# Side-chain substitutions in a nanobody against a DUF1330 protein

The target was a bacterial DUF1330 domain-containing protein.

Target sequence: MAAYVMGRVTITDGSWVEDYIPKVQAQVESYGGRYLARNTEIEKLEGSDELPNVAVILEFPSLERAREWYHSAEYQPLLKARQAGSIGNLILLEGL

Starting nanobody, numbered sequentially along the chain: EVQLVESGGGLVQAGGSLRLSCVASGITIEYHLMAWYRQPPGNERDWVATIIQETIFYADSVKGRFTVSRDNAKNTLYLQMNSLEPEDTATYYCWDFNYDIWGQGTLVTVSS

Backbone model:
């Protein structure tokens, strides 16, 4: 079953973002995944929490493939760059 | 077709000013994360500034001299460059995060 990584990211430093995007897209694709959404126009339908300034949805062929990408040695430098330049909340779930 | 087209570059004396424009077509950039980059001759592309919503981040080397603004009615991103220095000589590019696209660039040459 497909799996989804959903990210709520608030960028706090702009310098890393351009380098990050194409590299993560290529890595995700090499794990059989793809971006379903990457957007900065985010509508609050309900809730009191502050919105992120970027929202993303990634699709992977399985939970296992998503975990393998997220923990991969090749992603770790990009993960560290994102964490240094943003406040992020990422979750992983299996689809129907 | 989604396009970004930069303009406004040229030759300017040190201490001078220029305003660059990045006109977007095929997309509406109002809520997009967008950035200015520059590539000095023979060097790597350097980050200049990023705008997301009302928040703007600047590279240290341009703070206080460069200002980014966005005109939503004209679907245009601007870079106002003041107090230009020879080190600011570069091809300037705009970038749209949402579509991961670049303009063709506009050359700025700052002479002493």
């Amino acid at each position: 079953m497909a799996a989804y990584v959903m990210g709520r990211v608030t960028i706090t430093d702009g310098s890393w973002v351009e380098d990050y995007i194409p590299k993560v897209q290529a890595q995700v694709e090499s794990y059989g995944g793809r971006y379903l959404a990457r957007n900065t126009e985010i509508e609050k339908l309900e809730g009191s929490d502050e919105l992120p300034n970027v929202a993303v949805i990634l699709e992977f062929p399985s939970l296992e493939r998503a975990r393998e990408w997220y923990h991969s040695a090749e992603y770790q430098p990009l993960l560290k760059a994102r964490q240094a330049g943003s406040i992020g909340n990422l979750i992983l779930l299996e689809g129907l | 077709e989604v396009q970004l087209v930069e303009s406004g570059g040229g030759l300017v004396q040190a201490g001078g000013s220029l305003r660059l424009s990045c006109v977007a077509s095929g997309i509406t950039i109002e809520y997009h994360l967008m950035a200015w980059y520059r590539q000095p001759p023979g060097n790597e592309r350097d980050w200049v500034a990023t705008i997301i919503q009302e928040t703007i981040f600047y590279a240290d080397s341009v703070k206080g001299r460069f200002t980014v603004s966005r005109d939503n009615a004209k679907n245009t991103l601007y870079l106002q460059m003041n107090s230009l220095e020879p080190e600011d000589t570069a091809t300037y590019y705009c970038w749209d995060f949402n579509y991961d696209i670049w303009g063709q660039g506009t050359l700025v040459t700052v002479s002493s």

Every structure and outcome described here was computed, and none was measured.

## 1. L33P

The L33P substitution in CDR1 produced a large predicted loss. Leu33 had only grazed target Ile11 and Thr40, yet with proline the complex could not be modelled reliably. Proline lacks an amide hydrogen and restricts the backbone, so it may have distorted the end of the loop.

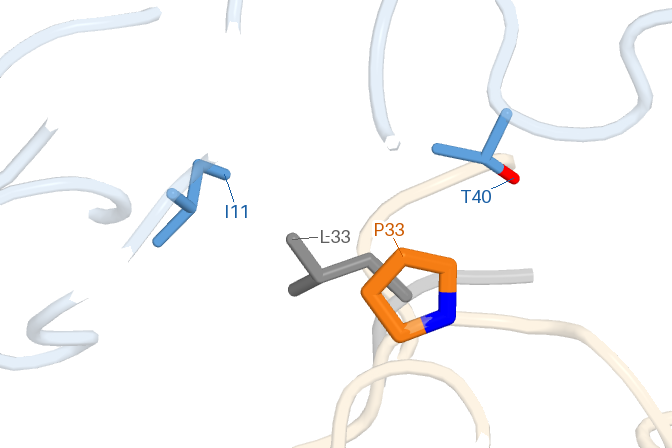
L33P beside target Ile11 and Thr40, with the old side chain gray, the new one orange and target residues blue. Throughout, dashed lines are the polar contacts of just the one model drawn; a bond that most other predictions lack is treated as absent in the text.

## 2. W95H and N98Y

Combining W95H and N98Y in CDR3 sharply decreased predicted affinity. In the parent, still the starting nanobody, Trp95 lay against target Val17 and Glu18, and Asn98 hydrogen-bonded to target Thr40. No dependable binding geometry emerged for the new design, and the effects of the smaller histidine and bulkier tyrosine could not be separated.

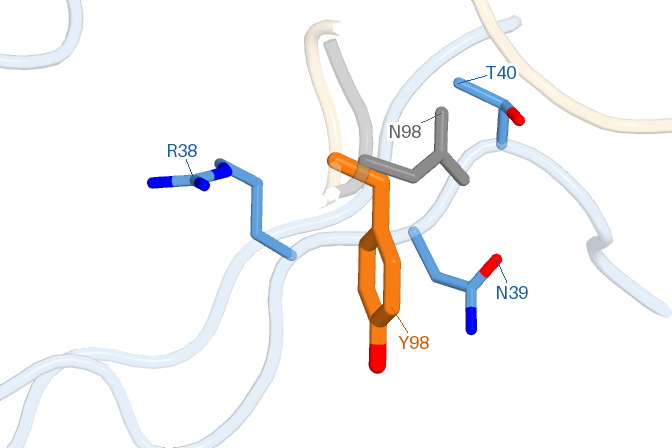
N98Y, overlaid on the parent's pose, near target Arg38, Asn39 and Thr40.

## 3. F97I

With F97I in CDR3, the design scored far below the parent. Phe97 had contacted target Val17, Ile21, Arg38, Thr40 and Val54, with a backbone hydrogen bond to Arg38. Isoleucine kept only the Val17 and Ile21 contacts. Since both side chains are hydrophobic, the likelier problem was shape, as isoleucine branches close to the backbone.

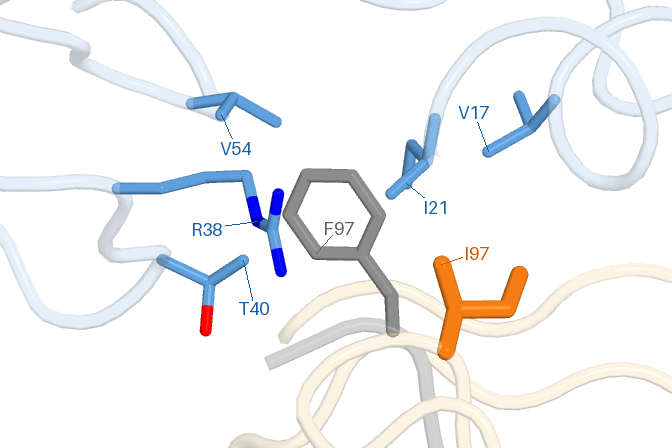
F97I among target Val17, Ile21, Arg38, Thr40 and Val54.

## 4. D100E

Computed binding went up with D100E in CDR3. Asp100 had scarcely reached target Ile21, Pro22 and Arg38, whereas Glu100 rested against Ile21 and Arg38 and formed a salt bridge with the arginine. The extra methylene probably brought the same negative charge within pairing distance. This design became the parent.

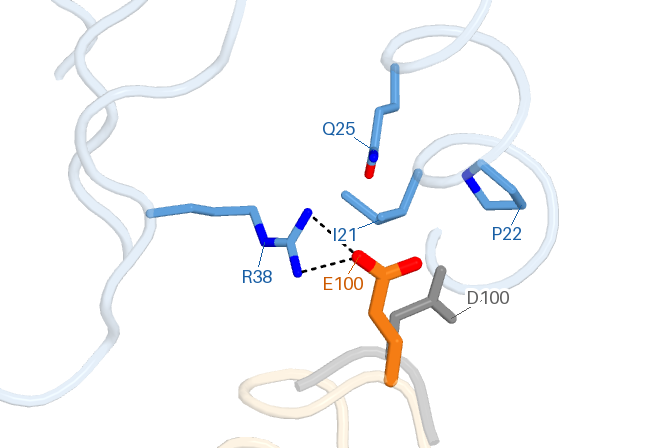
D100E with target Ile21, Pro22, Gln25 and Arg38.

## 5. W95R

Predicted affinity decreased greatly with W95R in CDR3. Tryptophan's packing against target Val17 and Glu18 gave way to a marginal contact with Glu18, and no salt bridge formed despite the opposite charges. Binder Phe97 also exchanged its packing against target Arg38, Thr40 and Val54 for Glu18. A flexible, charged chain was apparently a poor replacement for the flat indole.

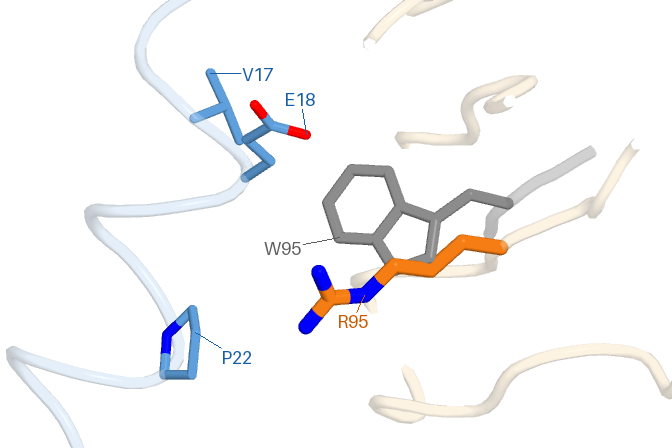
W95R near target Val17, Glu18 and Pro22.

## 6. Y31H

Y31H in CDR1 left computed binding essentially unchanged and was not retained. Like tyrosine, histidine made a backbone hydrogen bond to target Thr40 and lay against target Glu41. A main-chain bond needs no particular side chain, which may explain the tolerance.

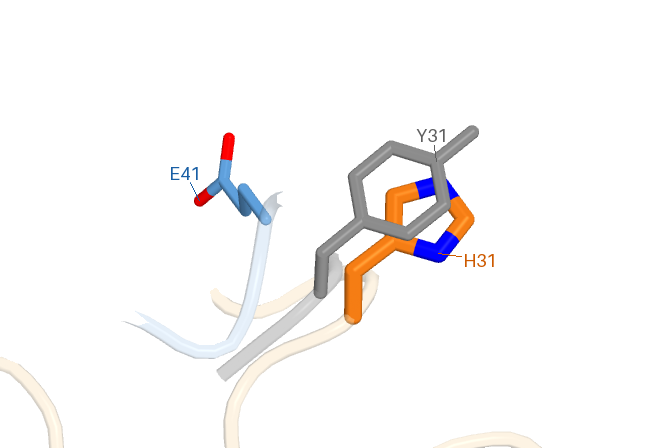
Y31H next to target Glu41.

## 7. F57W

The design carrying F57W in CDR2 scored about level with the parent, so Phe57 stayed. Tryptophan extended the contacts from target Ile11 and Thr12 to Asp13 and Gly14, and hydrogen-bonded to the Thr12 backbone. Binder Thr50 gained a hydrogen bond to the target Gly14 backbone, while binder Phe97 lost its bond to target Arg38. Covering more of the target loop brought no net predicted benefit.

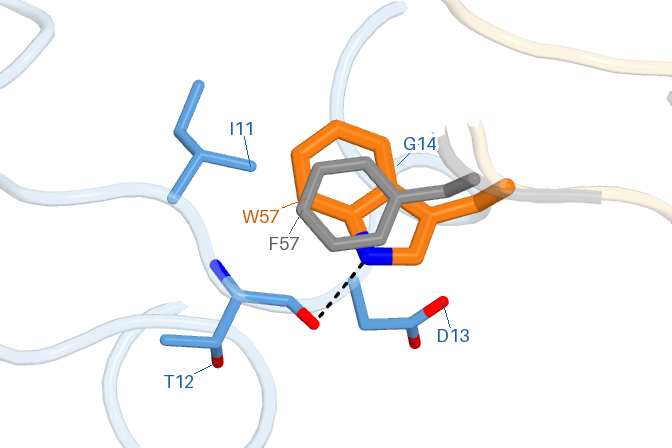
F57W along target Ile11, Thr12, Asp13 and Gly14.

## 8. F57L and F97V

Computed binding went down when F57L in CDR2 was paired with F97V in CDR3. Leu57 preserved the contacts with target Ile11 and Thr12 and added Asp13. Val97, however, only brushed target Ile21 and Arg38, giving up phenylalanine's broad packing. The resemblance to F97I suggested that the short, branched valine was responsible, although this design did not isolate it.

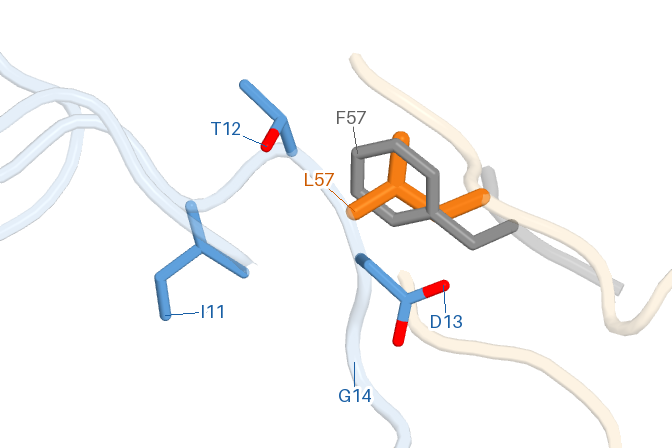
F57L beside target Ile11, Thr12, Asp13 and Gly14.

## 9. I52S

I52S in CDR2 gave a predicted loss. Serine still touched target Asn53, as isoleucine had, but other contacts shifted. The backbone hydrogen bond to target Thr40 passed from binder Tyr31 to Leu33, and binder Tyr37 and Thr50 lost their contacts with target Glu18 and Gly14, respectively. A small polar residue may have lacked the bulk to seat the nanobody as before.

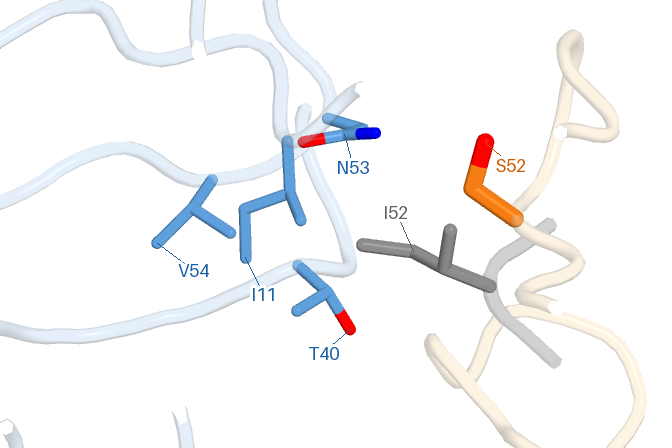
I52S with target Ile11, Thr40, Asn53 and Val54.

## 10. F97M

Predicted affinity increased with F97M in CDR3. Methionine retained the packing against target Val17 and Ile21 and the backbone hydrogen bond to Arg38, though not phenylalanine's other contacts. Binder Gln53 gained a hydrogen bond to the target Thr40 backbone. A flexible, unbranched hydrophobic chain perhaps fitted against the target helix more easily than a rigid ring. F97M joined D100E in the parent.

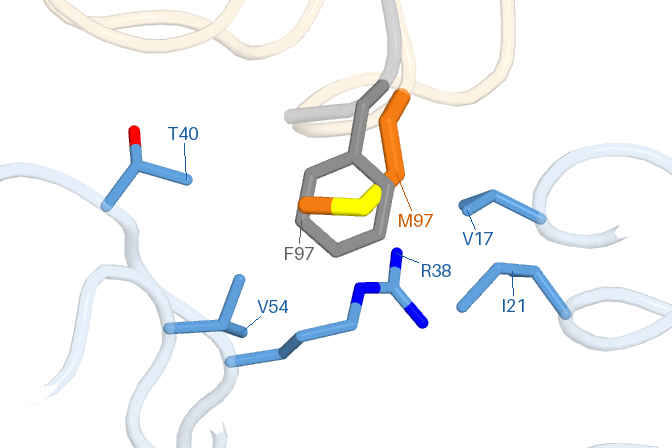
F97M among target Val17, Ile21, Arg38, Thr40 and Val54.

## 11. Y31L

There was neither a predicted gain nor a loss from Y31L in CDR1, and the parent stood. Leucine kept the backbone hydrogen bond to target Thr40 and the contact with Glu41, suggesting that an aromatic ring was unnecessary. Binder His32 gained a hydrogen bond to target Glu41, while binder Gln53 lost its bond to target Thr40.

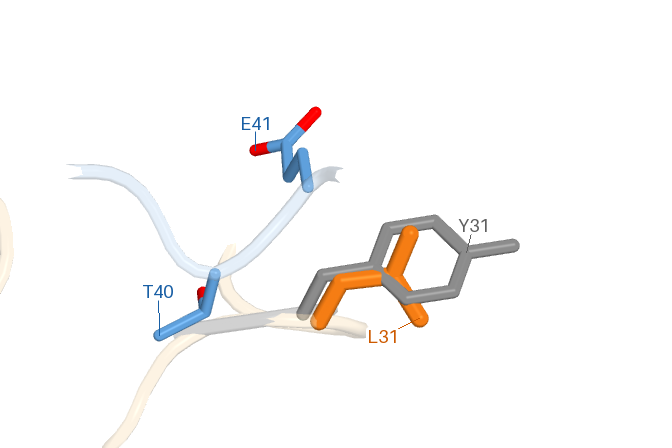
Y31L beside target Thr40 and Glu41.

## 12. Y31H

Repeated in the parent containing Met97, Y31H again made no appreciable difference to predicted affinity. The backbone hydrogen bond to target Thr40 and the packing against Glu41 both persisted, consistent with a permissive CDR1 position. Tyr31 was kept.

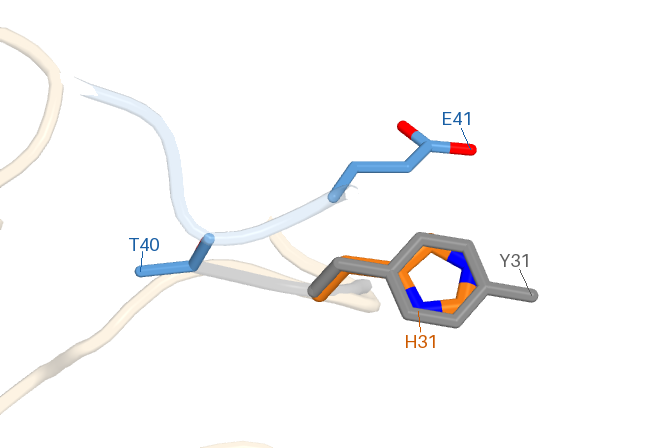
Y31H beside target Thr40 and Glu41.

## 13. W95N

Computed binding went down steeply with W95N in CDR3. Asparagine made no persistent contact with the target, whereas tryptophan had covered target Val17 and Glu18. Together with the arginine and histidine designs, this suggested that the position needed a large, mostly nonpolar surface to reach the helix.

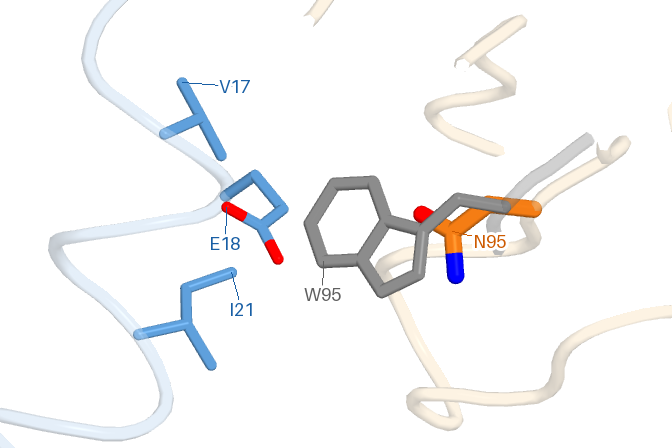
W95N near target Val17, Glu18 and Ile21.

## 14. T50A and I52L

The CDR2 pair T50A and I52L scored below the parent. Alanine gave up threonine's contact with target Gly14. Leucine touched target Thr40 and Asn53 just as isoleucine had, but neighbouring binder Gln53 no longer lay against target Asn53. Either the shortened side chain at 50 or the altered branching at 52 could have been the cause.

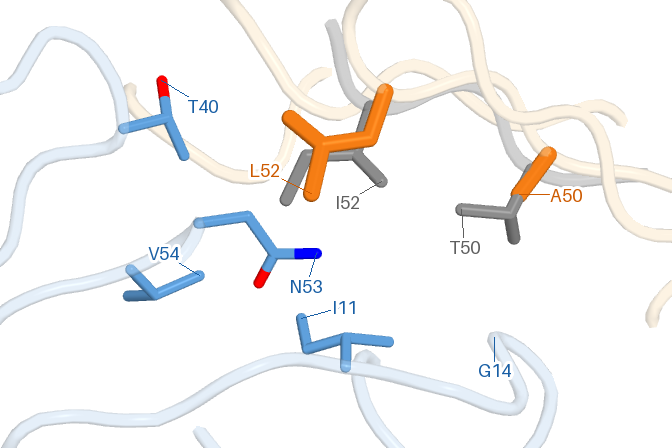
T50A and I52L with target Ile11, Gly14, Thr40, Asn53 and Val54.

## 15. I52H and E100Y

A predicted loss followed I52H in CDR2 combined with E100Y in CDR3. His52 stayed against target Asn53 and replaced packing against Thr40 with a hydrogen bond to its backbone. Tyr100 contacted target Ile21 and Pro22 and hydrogen-bonded to the Glu18 backbone, but the salt bridge to target Arg38 was gone. Losing that charge pair plausibly contributed, as might placing a polar ring at 52.

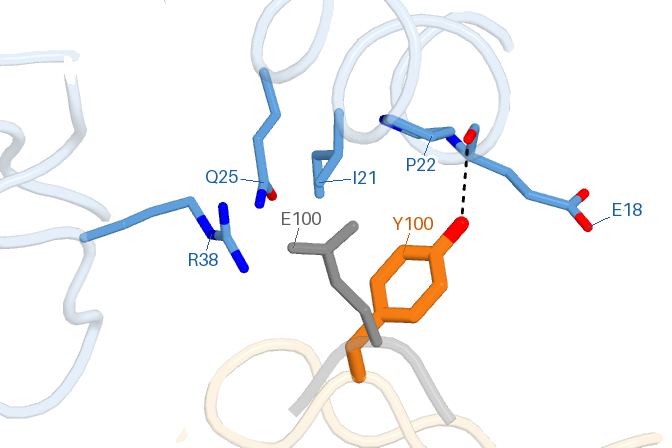
E100Y with target Glu18, Ile21, Pro22, Gln25 and Arg38.

## 16. N98D

N98D in CDR3 decreased predicted affinity. Asparagine and aspartate both hydrogen-bonded to target Thr40, so the contacts did not explain the result. One possibility was the greater cost of removing water from a carboxylate, which formed no compensating salt bridge.

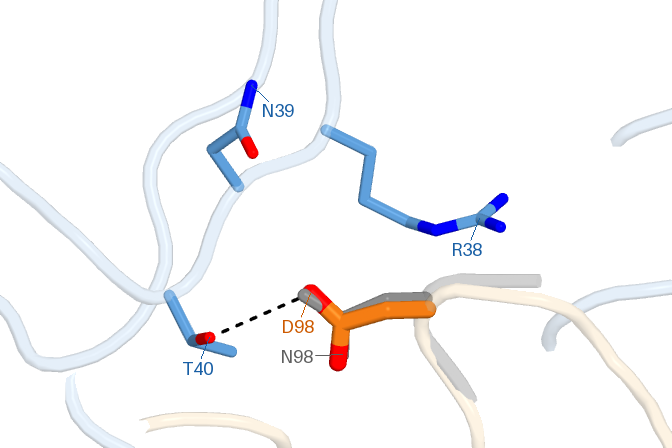
N98D near target Arg38, Asn39 and Thr40.

## 17. Q53Y and M97W

Together, Q53Y in CDR2 and M97W in CDR3 scored far below the parent. Tyr53 reproduced glutamine's contacts with target Thr40 and Asn53. Trp97 kept methionine's contacts and added packing against target Arg38, Asn39, Thr40 and Val54, while binder Glu100 lost contact with target Ile21. The indole may have crowded the site, but an effect of the tyrosine could not be excluded.

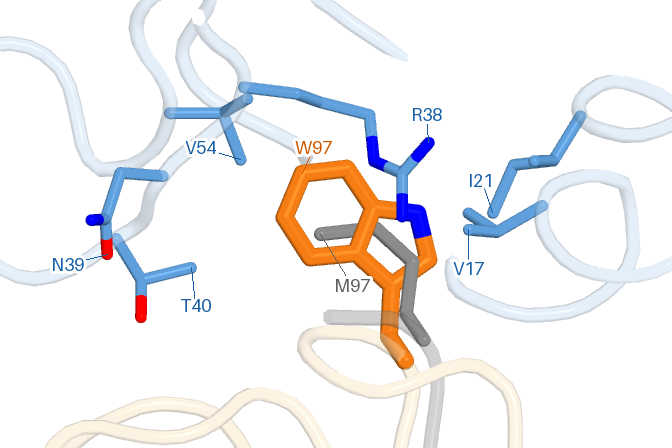
M97W among target Val17, Ile21, Arg38, Asn39, Thr40 and Val54.

## 18. F57P

Computed binding held steady with F57P in CDR2, which was not carried forward. Proline touched target Thr12 and Asp13 but no longer reached Ile11, and binder Gln53 lost its hydrogen bond to target Thr40. Unlike position 33, this site accepted proline, and it appeared not to depend on an aromatic ring.

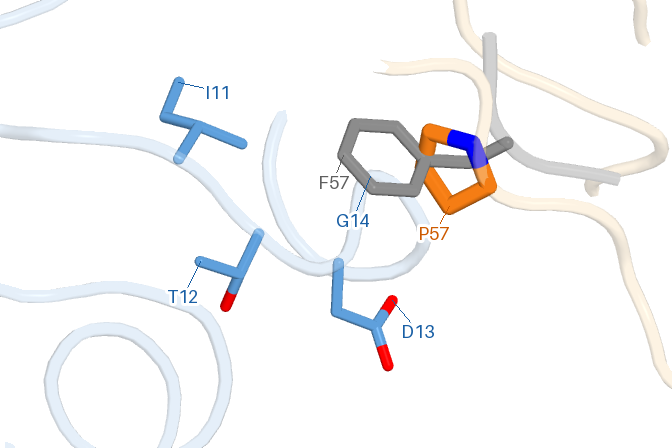
F57P along target Ile11, Thr12, Asp13 and Gly14.

## 19. I52V and F57L

I52V and F57L, both in CDR2, yielded a predicted gain and were retained. Val52 preserved the contacts with target Thr40 and Asn53, and Leu57 those with target Ile11, Thr12 and Asp13. Binder Thr50 lost contact with target Gly14, and binder Met97 lost its backbone hydrogen bond to target Arg38, so the contacts offered no clear explanation. Smaller hydrophobic residues may have fitted with less strain, but neither substitution could be credited alone.

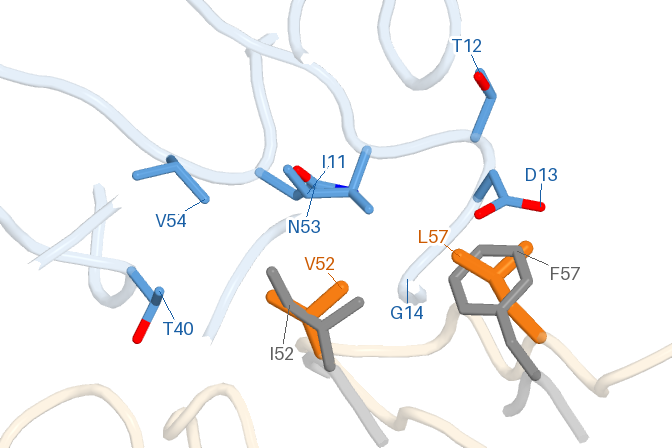
I52V and F57L with target Ile11, Thr12, Asp13, Gly14, Thr40, Asn53 and Val54.

## The resulting design and the target's preferences

Design 19 was the best overall. It carried I52V, F57L, F97M and D100E, and its predicted affinity was far above that of the starting nanobody.

Final sequence: EVQLVESGGGLVQAGGSLRLSCVASGITIEYHLMAWYRQPPGNERDWVATIVQETILYADSVKGRFTVSRDNAKNTLYLQMNSLEPEDTATYYCWDMNYEIWGQGTLVTVSS

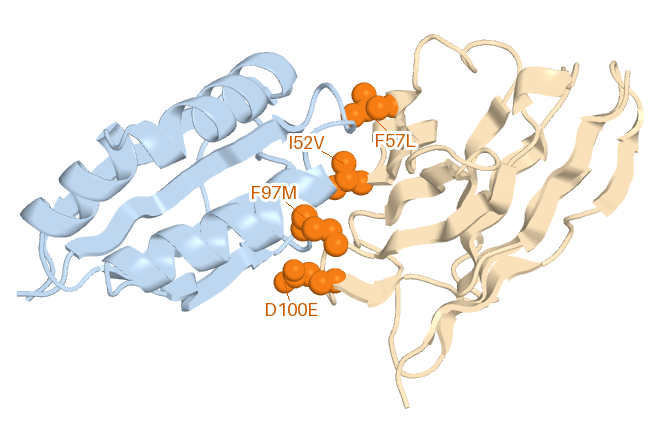
The whole final complex, with the target pale blue, the binder pale orange and the side chains that differ from the start as orange spheres.

The predictions favored a CDR3 that covered the target helix at Val17, Glu18 and Ile21 while engaging target Arg38 and Thr40. On the binder, this meant a broad tryptophan at 95, a flexible hydrophobic methionine at 97, a neutral hydrogen-bonding asparagine at 98 and a glutamate at 100 long enough to pair with the arginine. Framework Tyr37, Trp47 and Trp102 also touched the target but were never varied.

In CDR2, the predictions favored modest aliphatic side chains in combination: valine at 52 against target Thr40 and Asn53, and leucine at 57 along the target's Ile11 to Asp13. Binder position 57 otherwise tolerated very different shapes, as did position 31, which hydrogen-bonded through its backbone.

The substitutions predicted to be worth avoiding were proline at 33, serine at 52, smaller or charged residues at 95, β-branched residues at 97 and aspartate at 98. Alanine at 50, tryptophan at 97 and tyrosine at 100 were also suspect, though each was tested only in a pair. Additional contacts alone did not reliably increase predicted affinity, which seemed to depend more on side-chain shape and the placement of charge.